Designing a nanobody against a DUF433 domain-containing protein

How does a binder grip a surface that mixes charge with grease? This site, on a DUF433 domain-containing protein from Bacteroidota, sets arginines and carboxylates beside aromatic rings, across loops and helices. A partner must cover the nonpolar parts while compensating any charged group it takes away from water.

Target sequence: MYIYKNIISVEEGKRNGKPCIRDMRITVEDILRWLASGMSFEDIIQDFPELNKEDIVVALEFSANQQKRIFYDVAA

Starting nanobody (VHH): QVQLQESGGGLVQPGGSLRLSCAASGDVDSIDQIGWYRQSPGKQRELVATIASDGSTNHVYSVKGRFTISRENAKNAWYLQMNSLKPEDTGVYYCHALMDDGTPSWGQGTQVTVSS

In silico complex, binder last:
Amino acid sequence: MYIYKNIISVEEGKRNGKPCIRDMRITVEDILRWLASGMSFEDIIQDFPELNKEDIVVALEFSANQQKRIFYDVAA
Amino acid sequence: QVQLQESGGGLVQPGGSLRLSCAASGDVDSIDQIGWYRQSPGKQRELVATIASDGSTNHVYSVKGRFTISRENAKNAWYLQMNSLKPEDTGVYYCHALMDDGTPSWGQGTQVTVSS
Repeated sequence: MYIYKNIISVEEGKRNGKPCIRDMRITVEDILRWLASGMSFEDIIQDFPELNKEDIVVALEFSANQQKRIFYDVAA
Repeated sequence: QVQLQESGGGLVQPGGSLRLSCAASGDVDSIDQIGWYRQSPGKQRELVATIASDGSTNHVYSVKGRFTISRENAKNAWYLQMNSLKPEDTGVYYCHALMDDGTPSWGQGTQVTVSS
């Protein structure tokens, strides 16, 4: 079931229900962790050539939208 | 971590068949998906087929009906059966694991050459 821009999908039983890219088993979380580890978009696509740059951008956009729903108590 | 070792590549005539094998060792119980990728000379690596931990498979359109990914239930081994081989199938074939935590792992590759 697509939940964002026909790119982010969720299916029961796939990756524990985590948001994935299209019909793949690559999660939005995977992409965030890869970027945080220092991988570039090009590095990611080299490891998963079925991804394109739009997929990665949309994963980032989706993640940014989730931040609007979560408040952290940081040294306010 | 997992370690992946491919085997079964070789030289074959057009129309022929090969079966590639991928043996895994290490944390094999944490593998979420095994994939076969290939890289032709001068081109980028491309996906060929995947098999998920639940047994579901996917094949790219160019190999559908000719290639079949499968898993050996009694062993930590996966296969790519390649039938009706064409010269454009020539390349280095890599086994790839996507772990439950998202970590990718690659084998070293096995050469497949389809030539008369």

Numbering runs sequentially along each chain, without an antibody numbering scheme. All structures and outcomes here are computed predictions, and no binding has been measured. Substitutions are always in the binder, and each mutant is compared with the parent sequence, the best design up to that point.

1. Q: Binder D32, in CDR1, forms a salt bridge with target R25, and A52, in CDR2, rests against the same arginine. What does D32V/A52L do?
A: It is predicted to be severely damaging, and the parent sequence stays. No reliable binding pose emerges. Lost charge pairing or crowding by leucine could be responsible.

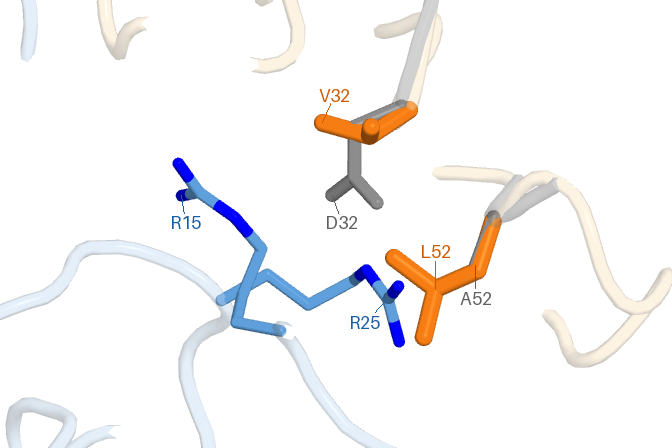
D32V/A52L overlaid on the parent pose near target R15 and R25, with old side chains gray, new ones orange and target residues blue. Each close-up shows one of several predicted models, with close polar atoms joined by dashes; the text counts only contacts that most of the models share.

2. Q: D32N/A52D/D100W changes those same neighbors of target R25, plus CDR3 residue D100, whose backbone hydrogen-bonds to target R15. How does it fare?
A: Predicted binding is far weaker, so the mutant is dropped. The complex cannot be placed with confidence. An acid at 52 apparently fails to rescue it, though no single substitution can be blamed.

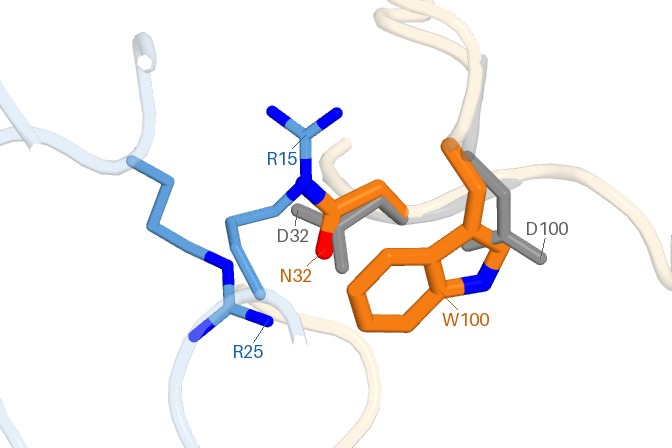
D100W and D32N overlaid on the parent pose, with target R15 and R25.

3. Q: N58, in CDR2, has no lasting contact with the target. What comes of N58K?
A: It is predicted to improve binding and enters the parent sequence. K58 forms a salt bridge with target D23. The long, positive side chain probably reaches a partner that asparagine could not use.

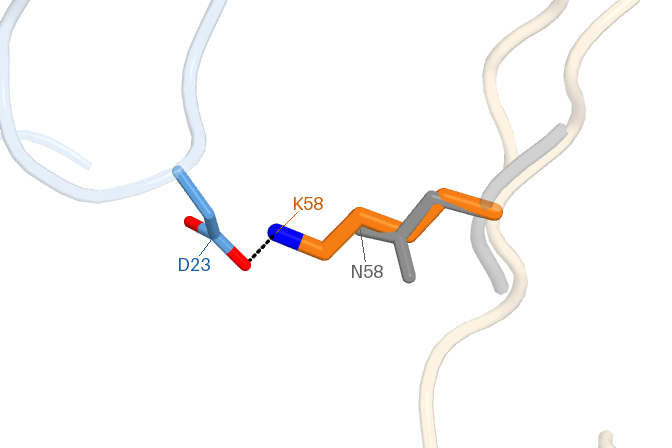
N58K with target D23.

4. Q: D54, in CDR2, only grazes target R25, while P104, in CDR3, lies against target F48. What about D54E/P104V?
A: The pair is predicted to be advantageous and is carried forward. E54 makes a salt bridge with target R25, plausibly thanks to its extra methylene. V104 contacts target D47 as well as F48, and binder H96 gains a hydrogen bond to the D47 backbone. Either substitution, or both, may supply the benefit.

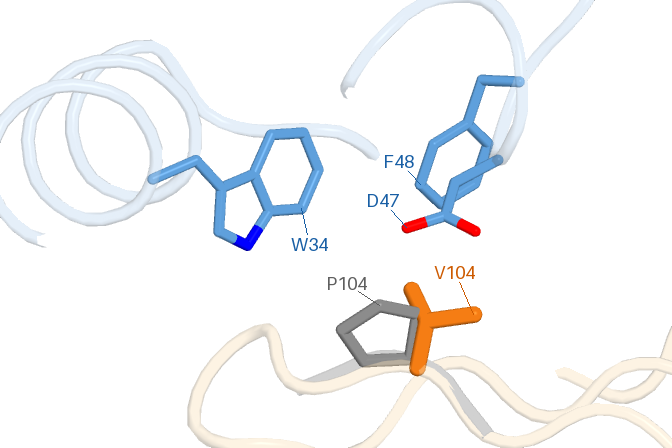
P104V with target W34, D47 and F48.

5. Q: Binder D32 pairs with target R25, S53 in CDR2 brushes it, and the backbone of G102 in CDR3 hydrogen-bonds to target W34. What follows from D32N/S53D/G102L?
A: This is computed to be unfavorable and is set aside. L102 keeps the backbone bond and leans on target D30, R33 and W34, but neither N32 nor D53 holds a steady contact. Binder Q33 and L98 lose target R25, and D100 loses target R15. Losses around the arginines seem to outweigh the added packing.

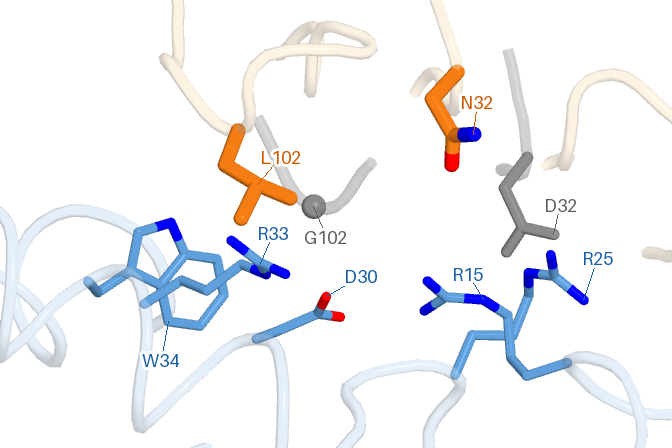
G102L and D32N with target R15, R25, D30, R33 and W34.

6. Q: D32E/L98I alters the acid paired with target R25 and the CDR3 leucine touching target R25 and F48. What do these chemically similar replacements do?
A: They are predicted to impair binding greatly, leaving the parent sequence in place. No trustworthy pose is found. Charge and hydrophobicity are preserved, so length or branching probably matters at one position or both.

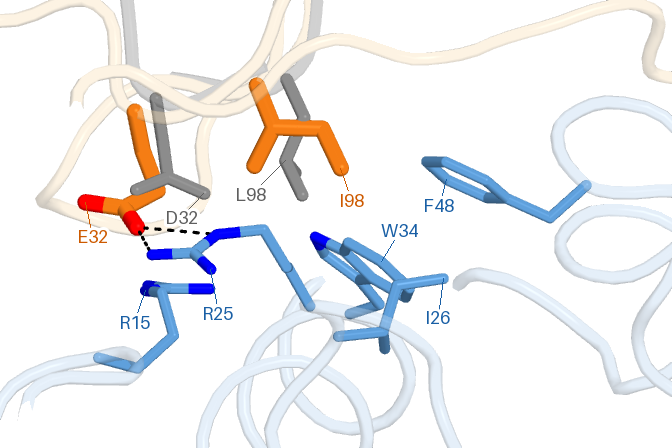
L98I and D32E with target R15, R25, I26, W34 and F48.

7. Q: D29, in CDR1, makes no consistent target contact. Does D29S matter?
A: It is predicted to be tolerated, with about the same result, and is not adopted here. Serine also stays clear of the target, which likely explains the indifference.

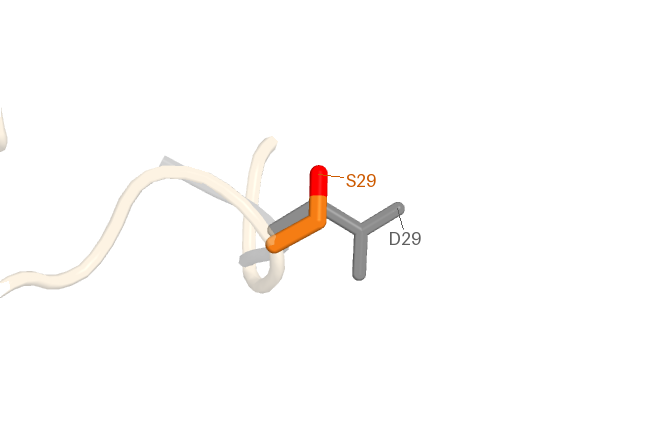
D29S, with no target residue near enough to draw.

8. Q: Binder E54 bridges to target R25, and the D100 backbone bonds to target R15. What is the effect of E54L/D100S?
A: Predicted binding is weaker, and the parent sequence stands. S100 retains the backbone bond, whereas L54 has no stable contact. The missing salt bridge is the likelier cause, although the substitutions are not separated.

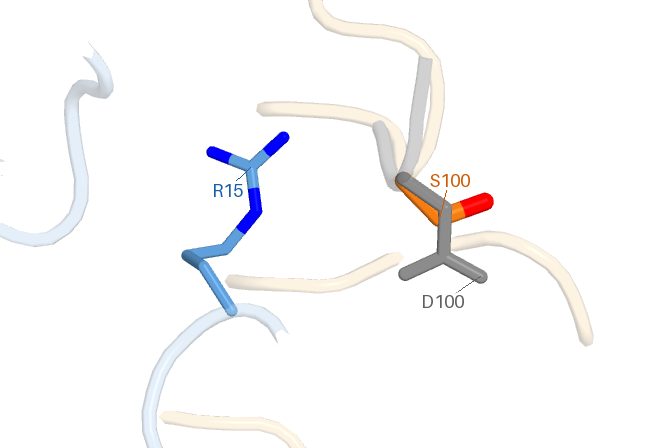
D100S with target R15.

9. Q: What happens when D32L alone replaces the CDR1 acid paired with target R25?
A: It is computed to be highly unfavorable and is discarded. L32 settles against target R15, and binder S56 gains a hydrogen bond to target R25, but the salt bridge and the D100 bond to target R15 disappear. Nonpolar contact appears a poor substitute for a carboxylate here.

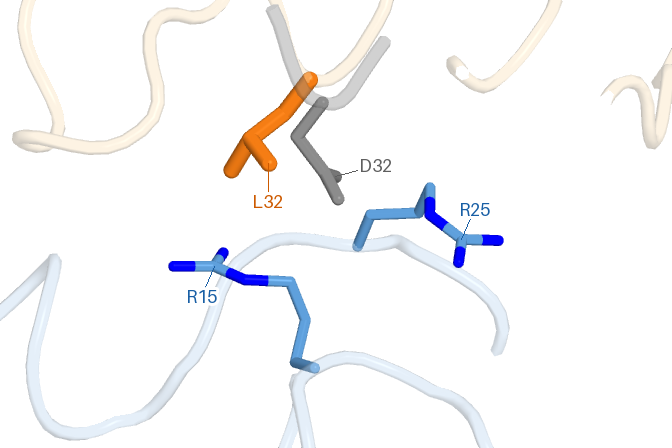
D32L with target R15 and R25.

10. Q: D101, in CDR3, makes only glancing contact with target D30. What does D101N change?
A: Predicted binding is essentially unchanged, as is the parent sequence. N101 is just as marginal, suggesting that any repulsion between the original acids is small.

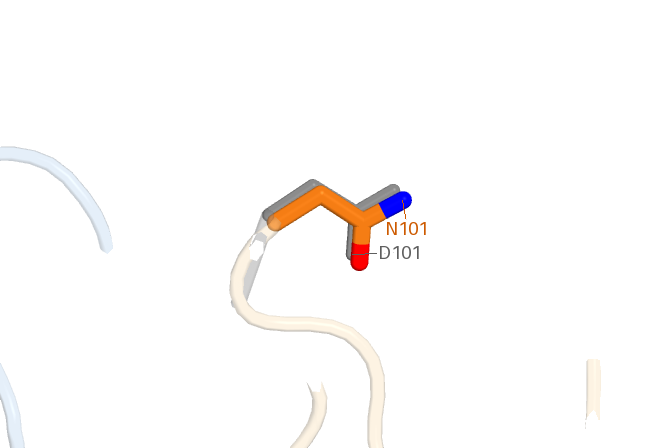
D101N, with no target residue close enough to show.

11. Q: Binder D29 has no steady partner, L98 touches target R25 and F48, and the G102 backbone bonds to target W34. How does D29S/L98Y/G102S compare?
A: Predicted binding is stronger, and all three substitutions join the parent sequence. Y98 nestles against target I26, D30, W34 and F48, hydrogen-bonding to R15, D30 and the T27 backbone. S102 keeps the backbone bond and adds contact with target D30, while S29 remains unengaged. Binder D32 now also meets target R15 in a salt bridge, as D100 loses its bond there. Tyrosine's ring and hydroxyl plausibly suit this mixed patch, but its share of the gain is not isolated.

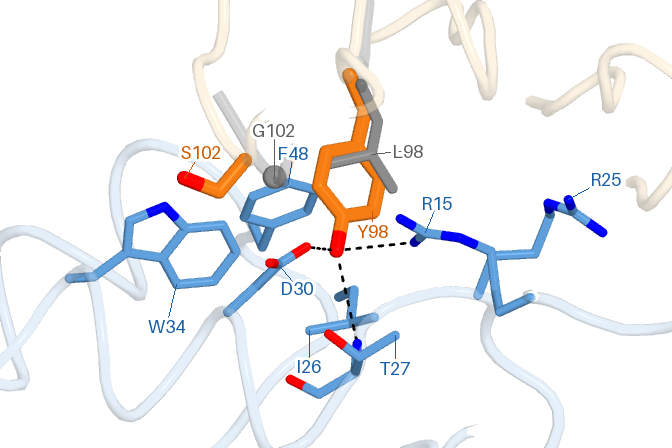
L98Y and G102S with target R15, R25, I26, T27, D30, W34 and F48.

12. Q: Binder S102 touches target D30 and bonds through its backbone to target W34. What does S102R bring?
A: It is computed to be about neutral, so serine stays. R102 keeps the backbone bond, contacts target R33 and W34, and forms a salt bridge with D30. However, it puts positive charge beside target R33, and binder Y98 loses its packing with target D30 and its bond to T27. Gains and costs may cancel.

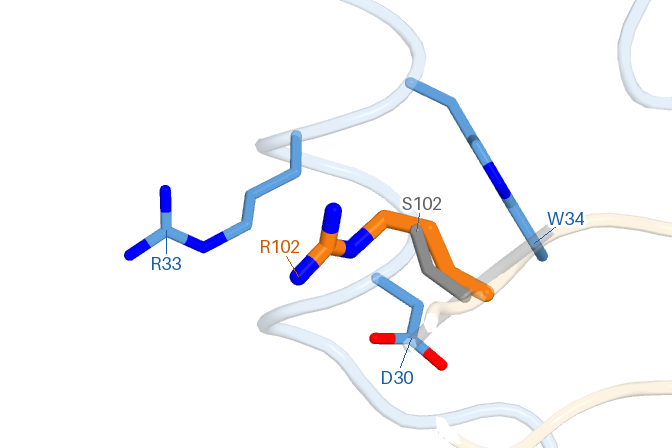
S102R with target D30, R33 and W34.

13. Q: Binder V104 sits against target D47 and F48. Where does V104L lead?
A: It is predicted to be very damaging and is not kept. L104 additionally reaches target W34, and binder S102 bonds to target D30. But binder Y98 shifts from target I26 toward R25, Q33 loses target R25, and H96 loses its bond to target D47. The larger side chain seems to disturb the surrounding fit.

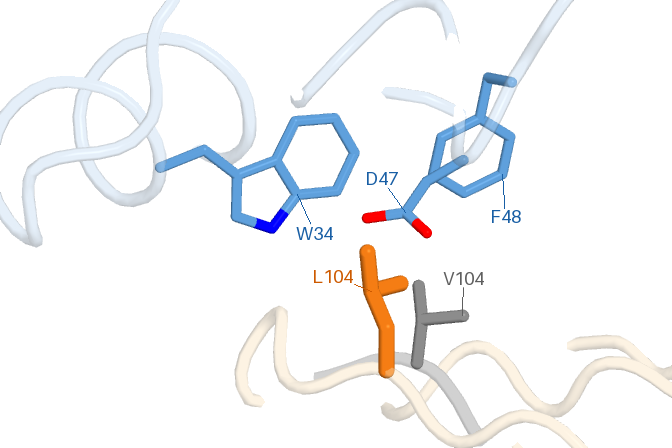
V104L with target W34, D47 and F48.

14. Q: Binder S53 skims target R25; H96, in CDR3, touches target F48 and bonds to the D47 backbone; S102 contacts target D30 and W34. What of S53Y/H96V/S102I?
A: Predicted binding is much weaker, and the parent sequence remains. With no dependable pose, contacts cannot explain the result. Valine cannot make histidine's side-chain hydrogen bond, but added bulk at 53 or 102 could also contribute.

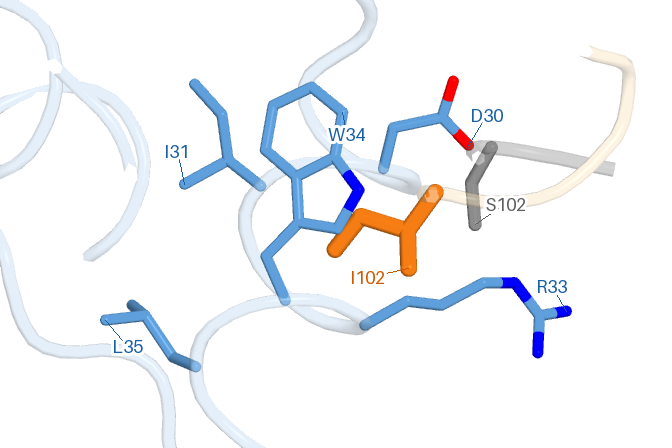
S102I overlaid on the parent pose, with target D30, I31, R33, W34 and L35.

15. Q: H96Y/S102R changes the histidine beside target D47 and F48 and the serine beside target D30 and W34. What results?
A: The combination is predicted to impair binding severely and is rejected. Its pose is unresolved. Since S102R alone is about neutral, suspicion falls on H96Y, whose longer side chain may not fit.

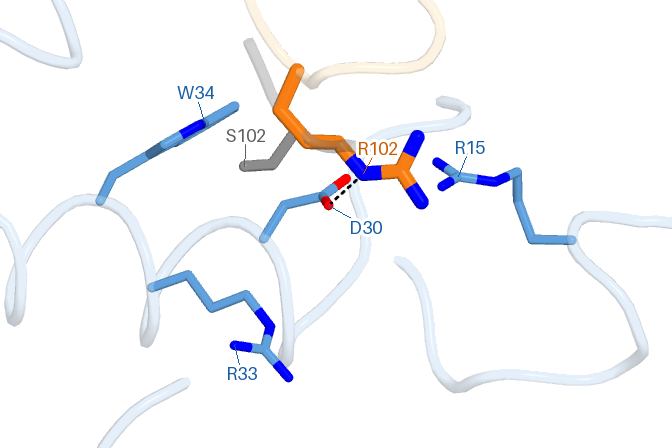
S102R with target R15, D30, R33 and W34.

16. Q: Binder D32 pairs with target R15 and R25, and V104 contacts target D47 and F48. How does D32N/V104L perform?
A: It is computed to be strongly unfavorable, so neither substitution is retained. N32 touches target R15 and hydrogen-bonds to R25, without salt bridges. L104 trades target D47 for W34 and M39. Binder S102 gains contacts, but H96 and Y98 lose their bonds to the target backbone. V104L alone already carries a large predicted penalty, so the cost of D32N remains uncertain.

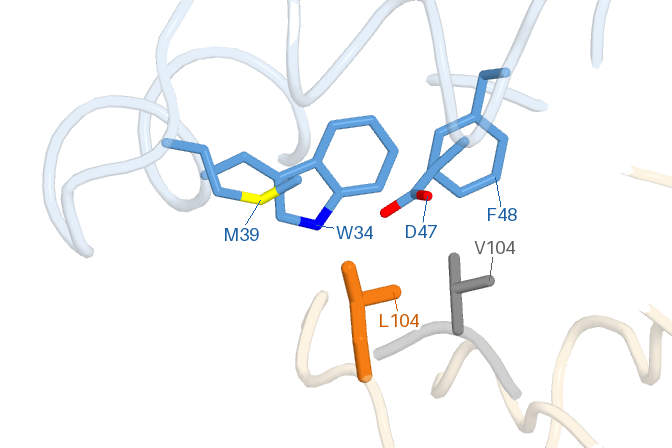
V104L with target W34, M39, D47 and F48.

17. Q: Binder Y98 contacts target I26, W34 and F48 and hydrogen-bonds to R15, T27 and D30. What does Y98Q do?
A: Predicted binding is far weaker, and tyrosine stays. Q98 keeps only target F48 and finds a bond to the R25 backbone. Binder S102 gains contacts with target D30 and W34, while D32 loses packing against target R15. Glutamine can hydrogen-bond but probably lacks the ring surface and reach to tie this patch together.

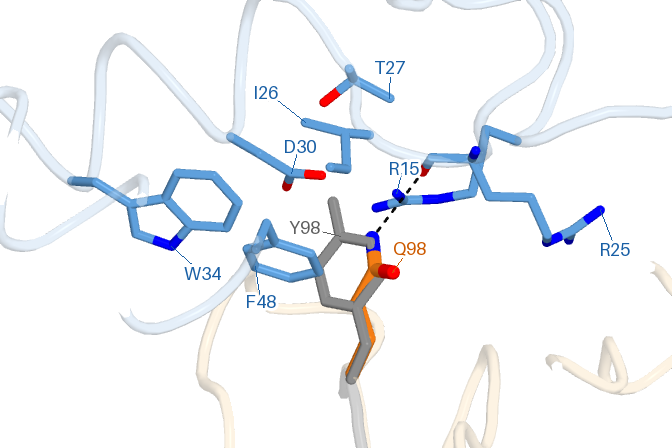
Y98Q with target R15, R25, I26, T27, D30, W34 and F48.

The best design overall is mutant 11, carrying D29S/D54E/N58K/L98Y/G102S/P104V. Its modelled interface is confident, and its predicted binding is far stronger than that of the starting nanobody.

Final sequence: QVQLQESGGGLVQPGGSLRLSCAASGDVSSIDQIGWYRQSPGKQRELVATIASEGSTKHVYSVKGRFTISRENAKNAWYLQMNSLKPEDTGVYYCHAYMDDSTVSWGQGTQVTVSS

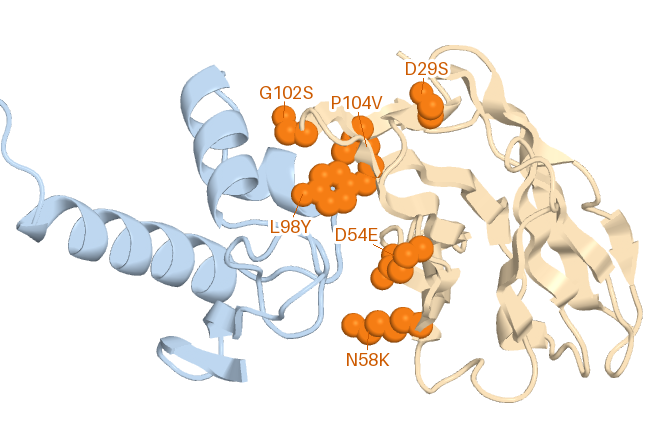
The final complex, with the target pale blue, the binder pale orange and side chains that differ from the start as orange spheres.

What does this target want? The predictions favor complementary charges on its loops: binder D32 for target R15 and R25, E54 for target R25, and K58 for target D23. In CDR3, they favor tyrosine at 98 to span aromatic and polar partners, with histidine at 96 and compact valine at 104 beside target D47 and F48. Position 102 bonds to target W34 through its backbone and accepts serine or arginine, while 29 and 101 tolerate the neutral replacements tried. Binder Q33 and A52 against target R25, and framework Y37, L47 and W106 along target D47 to E50, complete the modelled interface, though none is tested alone.

The predictions argue against leucine at 32 or 104 and glutamine at 98, and less directly against other changes at 32, replacing H96 or removing the charge at 54. They favor new contacts that leave the existing network largely intact.